User: The target is a GNAT family acetyltransferase from Pseudomonadota: MITPIEFETPRLRLRQWQPKDRAPFAAVNADPRVMEFFPSSLDRSESDAIADRCEALIAERGWGFWATEIKGSGEFIGFVGLHVPIPELPFSPCVEIGWRLAHAYWGQGFATEAAQGALQVGFEGIGLSEIVSFTAARNRRSRNVMERLGMVEESATFEHPAVPAESLVREHCLYRLSRERWRALEQAS

The starting minibinder is: MSKIEKALKLFKKKIEKAKKEGIPLKLVFKEVAEYIKDWSPEEKKEFWMEQDKIFEKVMKQYLYMQ

Predicted starting complex, target first:
Amino acid sequence: MITPIEFETPRLRLRQWQPKDRAPFAAVNADPRVMEFFPSSLDRSESDAIADRCEALIAERGWGFWATEIKGSGEFIGFVGLHVPIPELPFSPCVEIGWRLAHAYWGQGFATEAAQGALQVGFEGIGLSEIVSFTAARNRRSRNVMERLGMVEESATFEHPAVPAESLVREHCLYRLSRERWRALEQAS
Amino acid sequence: MSKIEKALKLFKKKIEKAKKEGIPLKLVFKEVAEYIKDWSPEEKKEFWMEQDKIFEKVMKQYLYMQ
Repeated sequence: MITPIEFETPRLRLRQWQPKDRAPFAAVNADPRVMEFFPSSLDRSESDAIADRCEALIAERGWGFWATEIKGSGEFIGFVGLHVPIPELPFSPCVEIGWRLAHAYWGQGFATEAAQGALQVGFEGIGLSEIVSFTAARNRRSRNVMERLGMVEESATFEHPAVPAESLVREHCLYRLSRERWRALEQAS
Repeated sequence: MSKIEKALKLFKKKIEKAKKEGIPLKLVFKEVAEYIKDWSPEEKKEFWMEQDKIFEKVMKQYLYMQ
């Protein structure tokens, strides 16, 4: 076991998962607004399995999809962080950045704020040369976050292998951010 | 069978049993982490990637994001 990387942003704490996170995470995963661009929403058992896996990866690796909470209240609002996606993706191996927040916390800049902290951990803490992000092409909200982070959209889309061939959410956009570009953006800000 | 293949077989057996019987997956992950605790970083990285493939297949869950 190693000590997990944990960090704060102005409003948020990014931390290892705790037992108390399971109930609110299940509510996030059951919300059809949050899960609109996924094949289906999740029940409690499915949600707990994901939380257990994210917790295990952070415990073993030191980083991953972090539990995200509001500073002060301690309220869990979802996860933000870094993950190694399945090798079947056409651009694997890579490290992705991703997020999933409760609908009540949308439109307040939380995903961008937390993701900026995760990028710093990835590029400077872990030493990654590139971080990617991908989402259903129809998921404009997540694509806007990727663009606010300074990530650059690839011209070609791809079909996500885990999404049914006839699904409207099968087509995905890929965004990339090199360490060099990230450093340049940090200097300009 | 390689040590990675043995560990993956152990993980698959444990996660399938846990899913069927309602055993918390946290216990399965802890047991497997103990089994590989002394492995090299490179061996663990390979194992974790393959472990996620098994997890997604058995649980019918996807760790891919938005």

All structures and binding outcomes here are computational estimates, with nothing measured.

The first mutant of the binder is F55Y/E56I. How does it fare?

Advisor: Both positions lie in the binder's third helix, where F55 rests against target A49 and R53, and E56 only grazes target I86. The pair brings a large predicted loss against the starting design, and no reliable binding arrangement emerges. The added hydroxyl may fit poorly where the phenyl ring sits, though either replacement could be responsible.

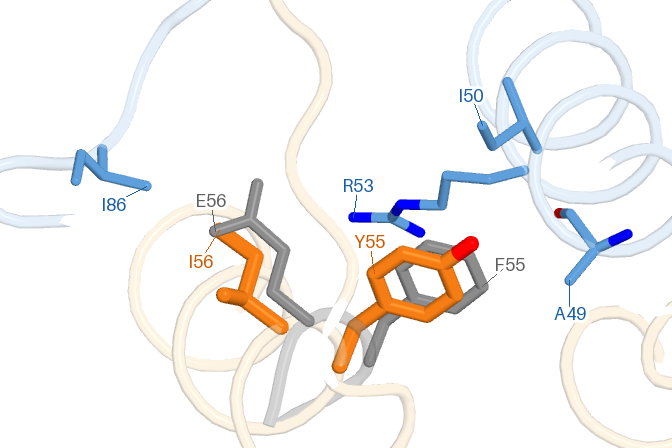
F55Y/E56I is shown near target A49, I50, R53 and I86, with old side chains gray, new ones orange and target residues blue. The close-ups each come from a single predicted structure, whose polar contacts are dashed; a bond that most other predictions lack is treated as absent in the text.

User: What about L25G/D52Q?

Advisor: Binder L25, in the second helix, touches target A49 and D52. The binder's own D52, in the third helix, forms a salt bridge with target R53. This mutant comes out far behind in the prediction and cannot be placed with confidence. Glycine removes a packing side chain and can loosen a helix, while glutamine removes the bridge's negative charge, so both may contribute.

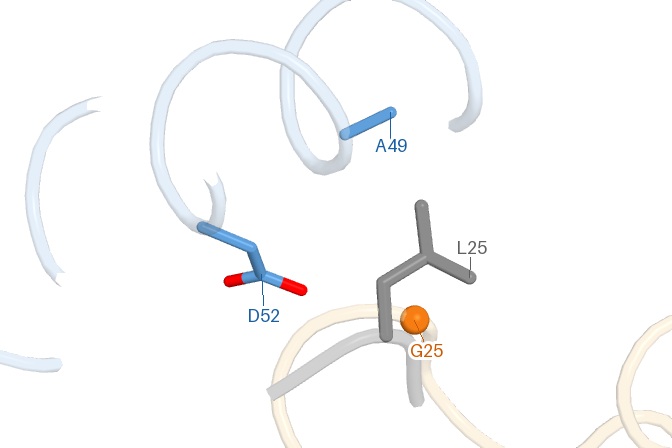
L25G is shown beside target A49 and D52, with the mutant overlaid on the earlier pose.

User: And D52A/Y64N?

Advisor: Binder D52 pairs with target R53, while Y64, in the binder's terminal loop, lies against target F38, P39, H160 and V163. The mutant is predicted to bind far more weakly, and its placement is uncertain. Giving up a salt bridge and a broad aromatic contact together is the likely cost.

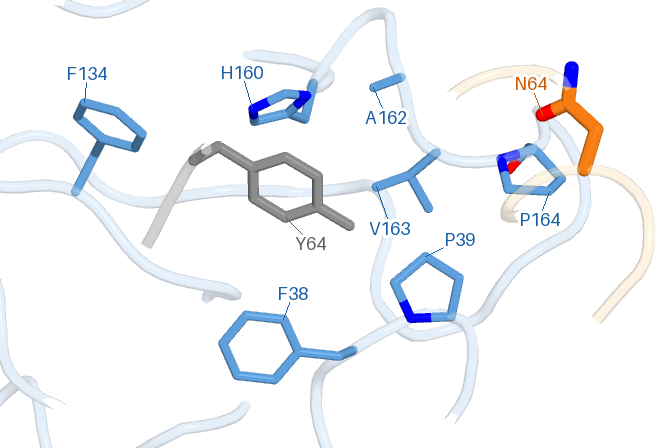
Y64N is overlaid on the earlier pose, near target F38, P39, H160 and V163.

User: What happens with K45E/Q66I?

Advisor: Binder K45, in the third helix, has no lasting contact with the target, and the terminal Q66 touches target W99. The result is a predicted gain, making this mutant the incumbent, the design that further replacements build on. E45 forms a salt bridge with target R61, and I66 meets target F38 and W99. Meanwhile, binder K26 loses a backbone hydrogen bond to target D52, and binder M65 leaves target F65 and F79. The charge pairing could help, as could a nonpolar side chain among aromatic rings, but their effects are not separated.

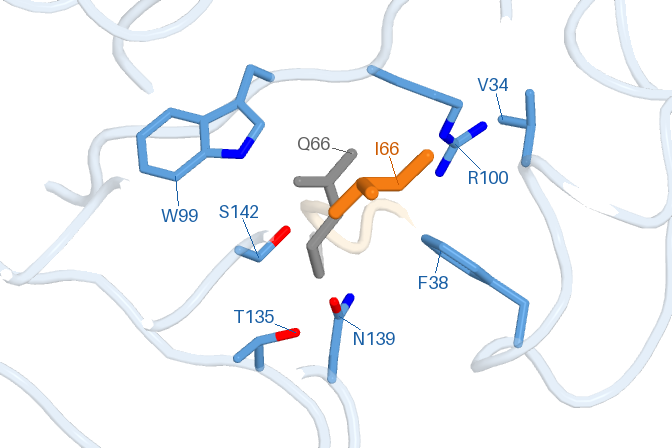
Q66I is shown among target V34, F38, W99 and R100.

User: How does D52I do on that background?

Advisor: It replaces only the binder aspartate that pairs with target R53, and it underperforms heavily in silico. No dependable complex is modelled. Isoleucine cannot offset the arginine's charge, which suggests that an acid matters here.

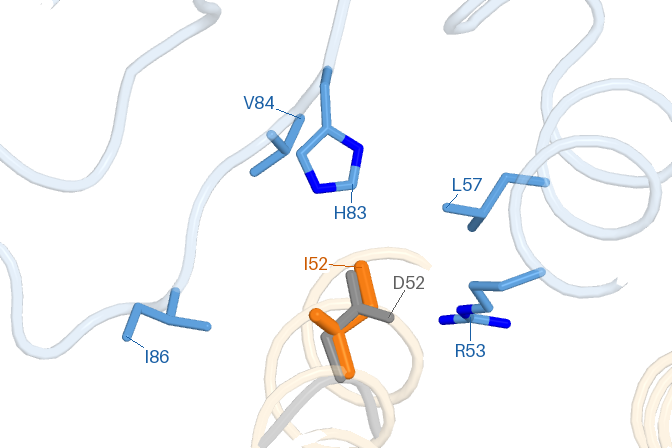
D52I is overlaid on the earlier pose, near target R53, L57 and H83.

User: What does Y62V do?

Advisor: Y62, in the binder's terminal loop, touches target A162. Predicted binding is essentially unchanged, so the incumbent stays. Valine reaches the same alanine, suggesting that this small contact does not need an aromatic ring.

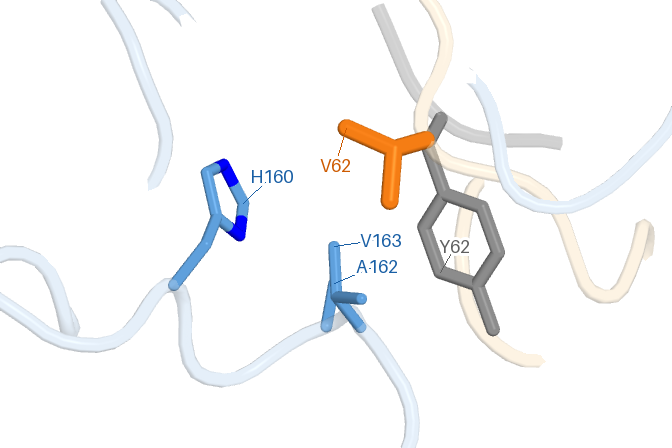
Y62V is shown beside target H160, A162 and V163.

User: How about K26R/E45P?

Advisor: Binder K26, in the second helix, forms a salt bridge with target E55, and binder E45 forms one with target R61. This mutant comes out ahead in the prediction and becomes the incumbent. R26 keeps the bridge and both touches target D52 and makes a backbone hydrogen bond to it, although it sits near the like-charged target R22. P45 makes no stable contact, so the bridge to R61 appears dispensable. Arginine's broader contact with the acidic patch may explain the gain, but proline could also contribute by altering the local backbone.

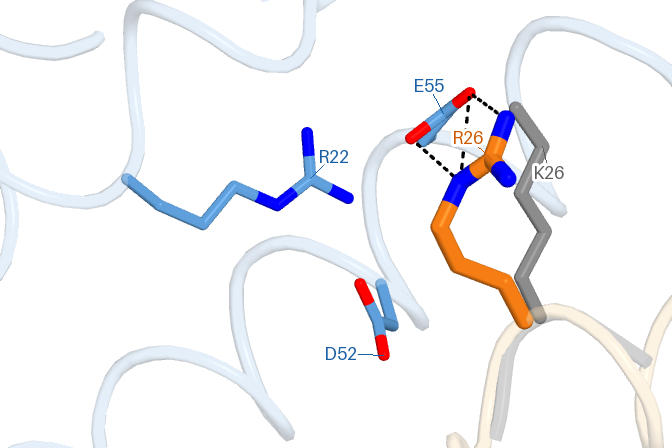
K26R is shown with target R22, D52 and E55.

User: And I66Y?

Advisor: In the incumbent, binder I66 now nestles among target G98, W99, T135, S142 and M146. The mutant comes out about level in the prediction, and isoleucine is kept. Tyrosine lies against target F38 instead, while binder R26 loses its bridge to target E55. The chain end seems able to settle a bulky side chain in more than one place.

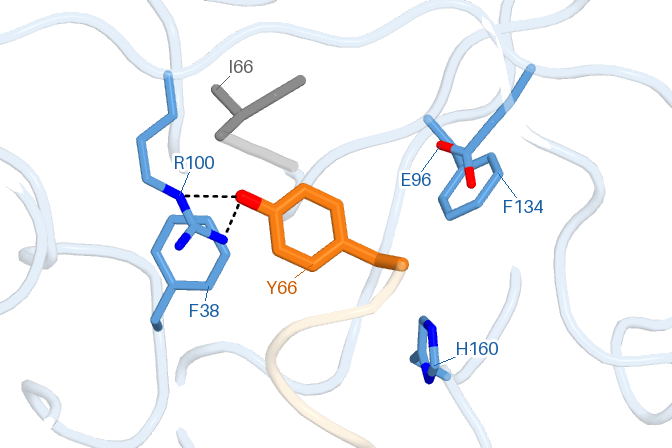
I66Y is shown near target F38, E96, R100 and F134, with the old binder overlaid on the new pose.

User: What comes of F29Q/M65R?

Advisor: F29, in the binder's second helix, lies across target D52, R53 and A56, and M65, in its terminal loop, touches target F65. A large predicted loss follows, with no well-defined placement. Both replacements exchange nonpolar packing groups for polar or charged ones, and either could disrupt the fit.

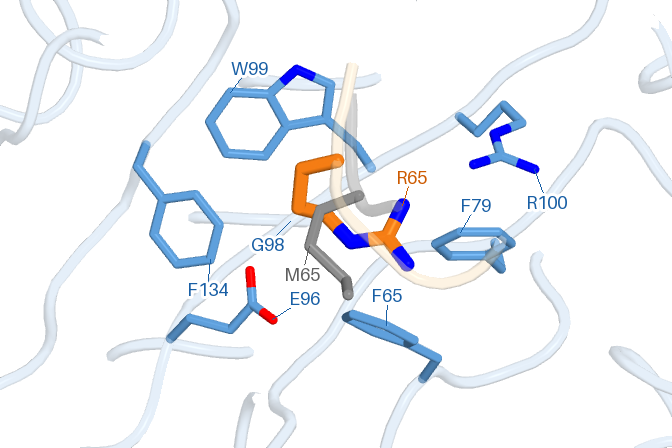
M65R is shown among target F65, F79, W99 and R100.

User: What about L25I?

Advisor: Binder L25 contacts target A49 and D52. The mutant is predicted to bind much more weakly, and its position on the target is unresolved. The contacts do not explain so large an effect from an isomer. Isoleucine's branching next to the backbone may disturb the helix or its packing.

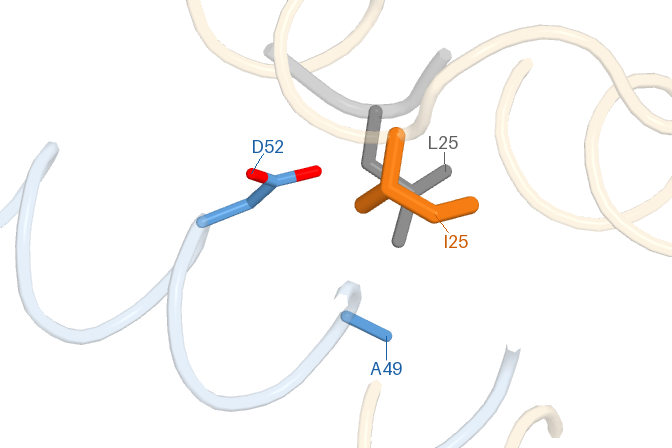
L25I is shown next to target A49 and D52.

User: How does F29Q/D52E compare?

Advisor: Binder F29 covers target D52, R53 and A56, and binder D52 pairs with that same R53. The mutant falls far behind in the prediction, without a trustworthy bound arrangement. Glutamate preserves the charge, so loss of the ring is the likelier cause, though F29Q is not isolated here.

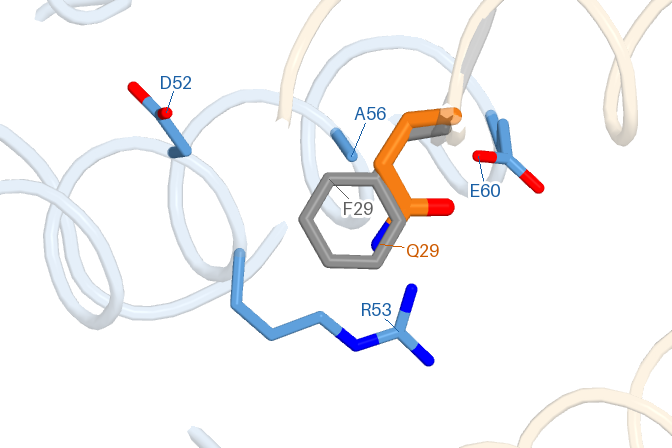
F29Q is overlaid on the earlier pose, beside target D52, R53, A56 and E60.

User: And W48M/L63Y?

Advisor: W48, in the binder's third helix, rests on target L57, E60 and R61, with a hydrogen bond to E60 and a backbone hydrogen bond to target R53. Binder L63, in the terminal loop, touches target I50, R53 and H83. This pair greatly underperforms in silico. M48 gives up the L57 contact and the bond to E60, while Y63 keeps leucine's partners. Elsewhere, binder K44 gains a bridge to target E60 as binder A33 leaves it, and binder Q61 loses a hydrogen bond to target E46 but reaches target I50. Losing the broad indole may be costly, or tyrosine may fit its site poorly.

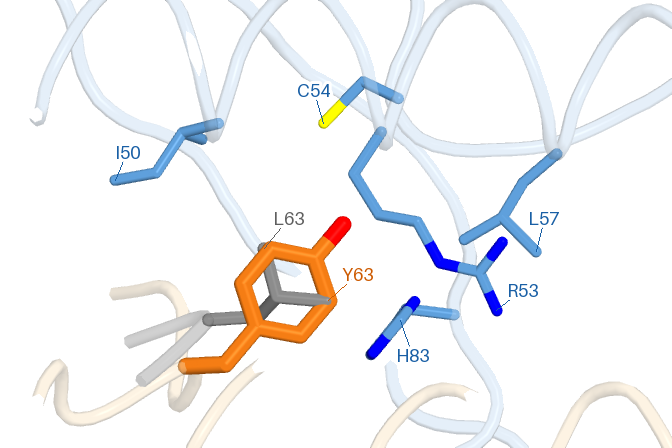
L63Y is shown among target I50, R53, C54, L57 and H83.

User: What does D52E do alone?

Advisor: It lengthens the binder acid that pairs with target R53. Predicted binding holds about steady, so aspartate stays. E52 keeps the bridge and adds packing and a hydrogen bond with target H83. Binder E56 also meets target I86, while binder R26 moves away from target R22 and E55. Charge appears to matter more than length here, and the result points to F29Q as the main liability in F29Q/D52E.

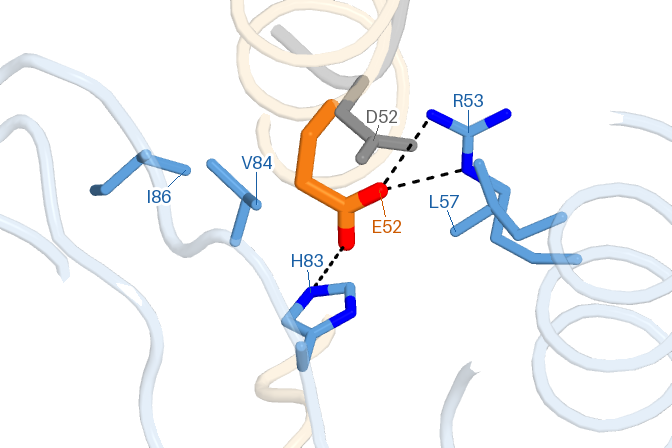
D52E is shown near target R53, H83, V84 and I86.

User: How does Q61V fare?

Advisor: Binder Q61, in the terminal loop, touches and hydrogen bonds to target E46. The mutant is predicted to bind more tightly and becomes the incumbent. V61 contacts target E46 and I50. Binder I66 gains target V34, F38 and R100 while leaving W99, and binder W48 loses its backbone bond to target R53. A compact nonpolar group against I50 may be worth more than a hydrogen bond that competes with water, and the shift at the chain end may also help.

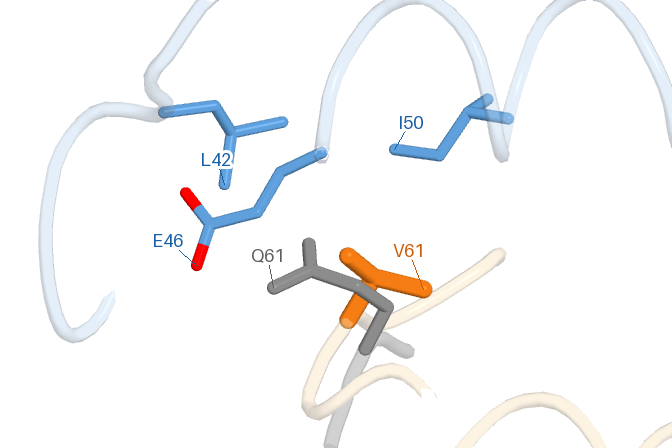
Q61V is shown beside target L42, E46 and I50.

User: What about Q51F/L63Y?

Advisor: Q51, in the binder's third helix, lies against target R53 and hydrogen bonds to it, while binder L63 touches target I50 and H83. The predicted loss is large, and no convincing complex emerges. Phenylalanine cannot make glutamine's hydrogen bond, but both mutants containing L63Y fall far behind, so the tyrosine is also suspect.

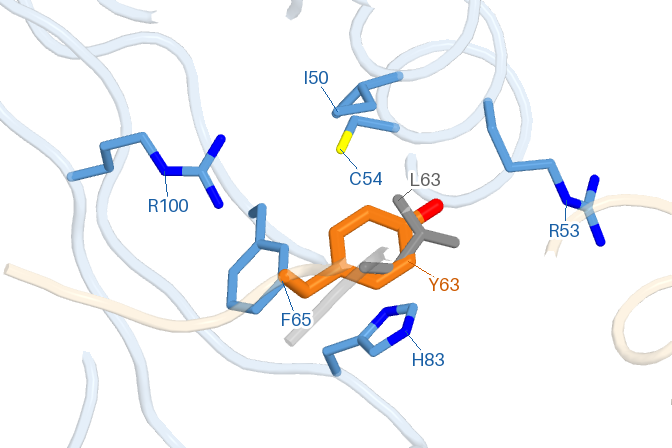
L63Y is shown with target I50, R53, F65, H83 and R100.

User: And V61L/Y64W?

Advisor: Binder V61 touches target E46 and I50. Binder Y64 meets target F38, H160 and V163 and makes a backbone hydrogen bond to target R100. The prediction is roughly a tie, leaving the incumbent in place. L61 keeps only E46, while W64 retains tyrosine's contacts and adds target P39 and A162. Binder I66 trades target V34 for W99, and binder R26 regains its backbone bond to target D52. The two replacements may each be neutral, or they may offset one another.

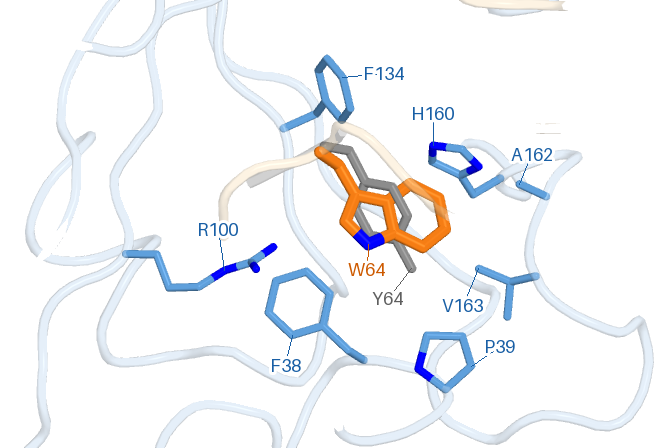
Y64W is shown among target F38, P39, R100, H160, A162 and V163.

User: Which design is best overall?

Advisor: The best carries K26R/K45P/Q61V/Q66I relative to the start. It comes out far ahead of the starting design in the prediction, with a confidently modelled interface.

Its sequence is: MSKIEKALKLFKKKIEKAKKEGIPLRLVFKEVAEYIKDWSPEEKPEFWMEQDKIFEKVMKVYLYMI

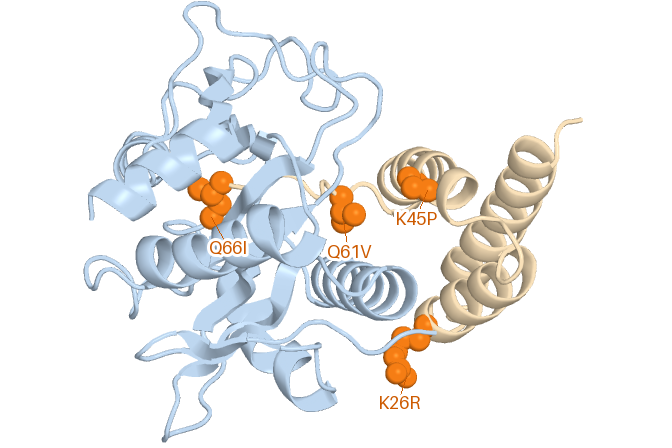
The whole final complex is shown with the target pale blue, the binder pale orange and the side chains of K26R/K45P/Q61V/Q66I as orange spheres.

User: What does this target want from a binder?

Advisor: The predictions favor surrounding target R53 with an acid at binder position 52, either aspartate or glutamate, a hydrogen bond from Q51, and the rings of F29 and F55. They also favor leucine at binder position 25 against target A49, and tryptophan at 48 across target L57, E60 and R61. Single replacements support the choices at 25 and 52, while the evidence for the others comes from paired changes.

In the binder's terminal loop, they favor mostly nonpolar side chains: valine at 61 and leucine at 63 around target I50, an aromatic ring at 64 against target F38 and H160, methionine at 65, and isoleucine or tyrosine at 66. Position 62 accepts tyrosine or valine. Arginine at 26, facing target D52 and E55, is favored together with proline at 45.

The changes to avoid are removing the charge at binder position 52, substituting even isoleucine for L25, and making F29 polar. With less certainty, the predictions also argue against tyrosine at 55 or 63, a small polar residue at 64 and a positive charge at 65.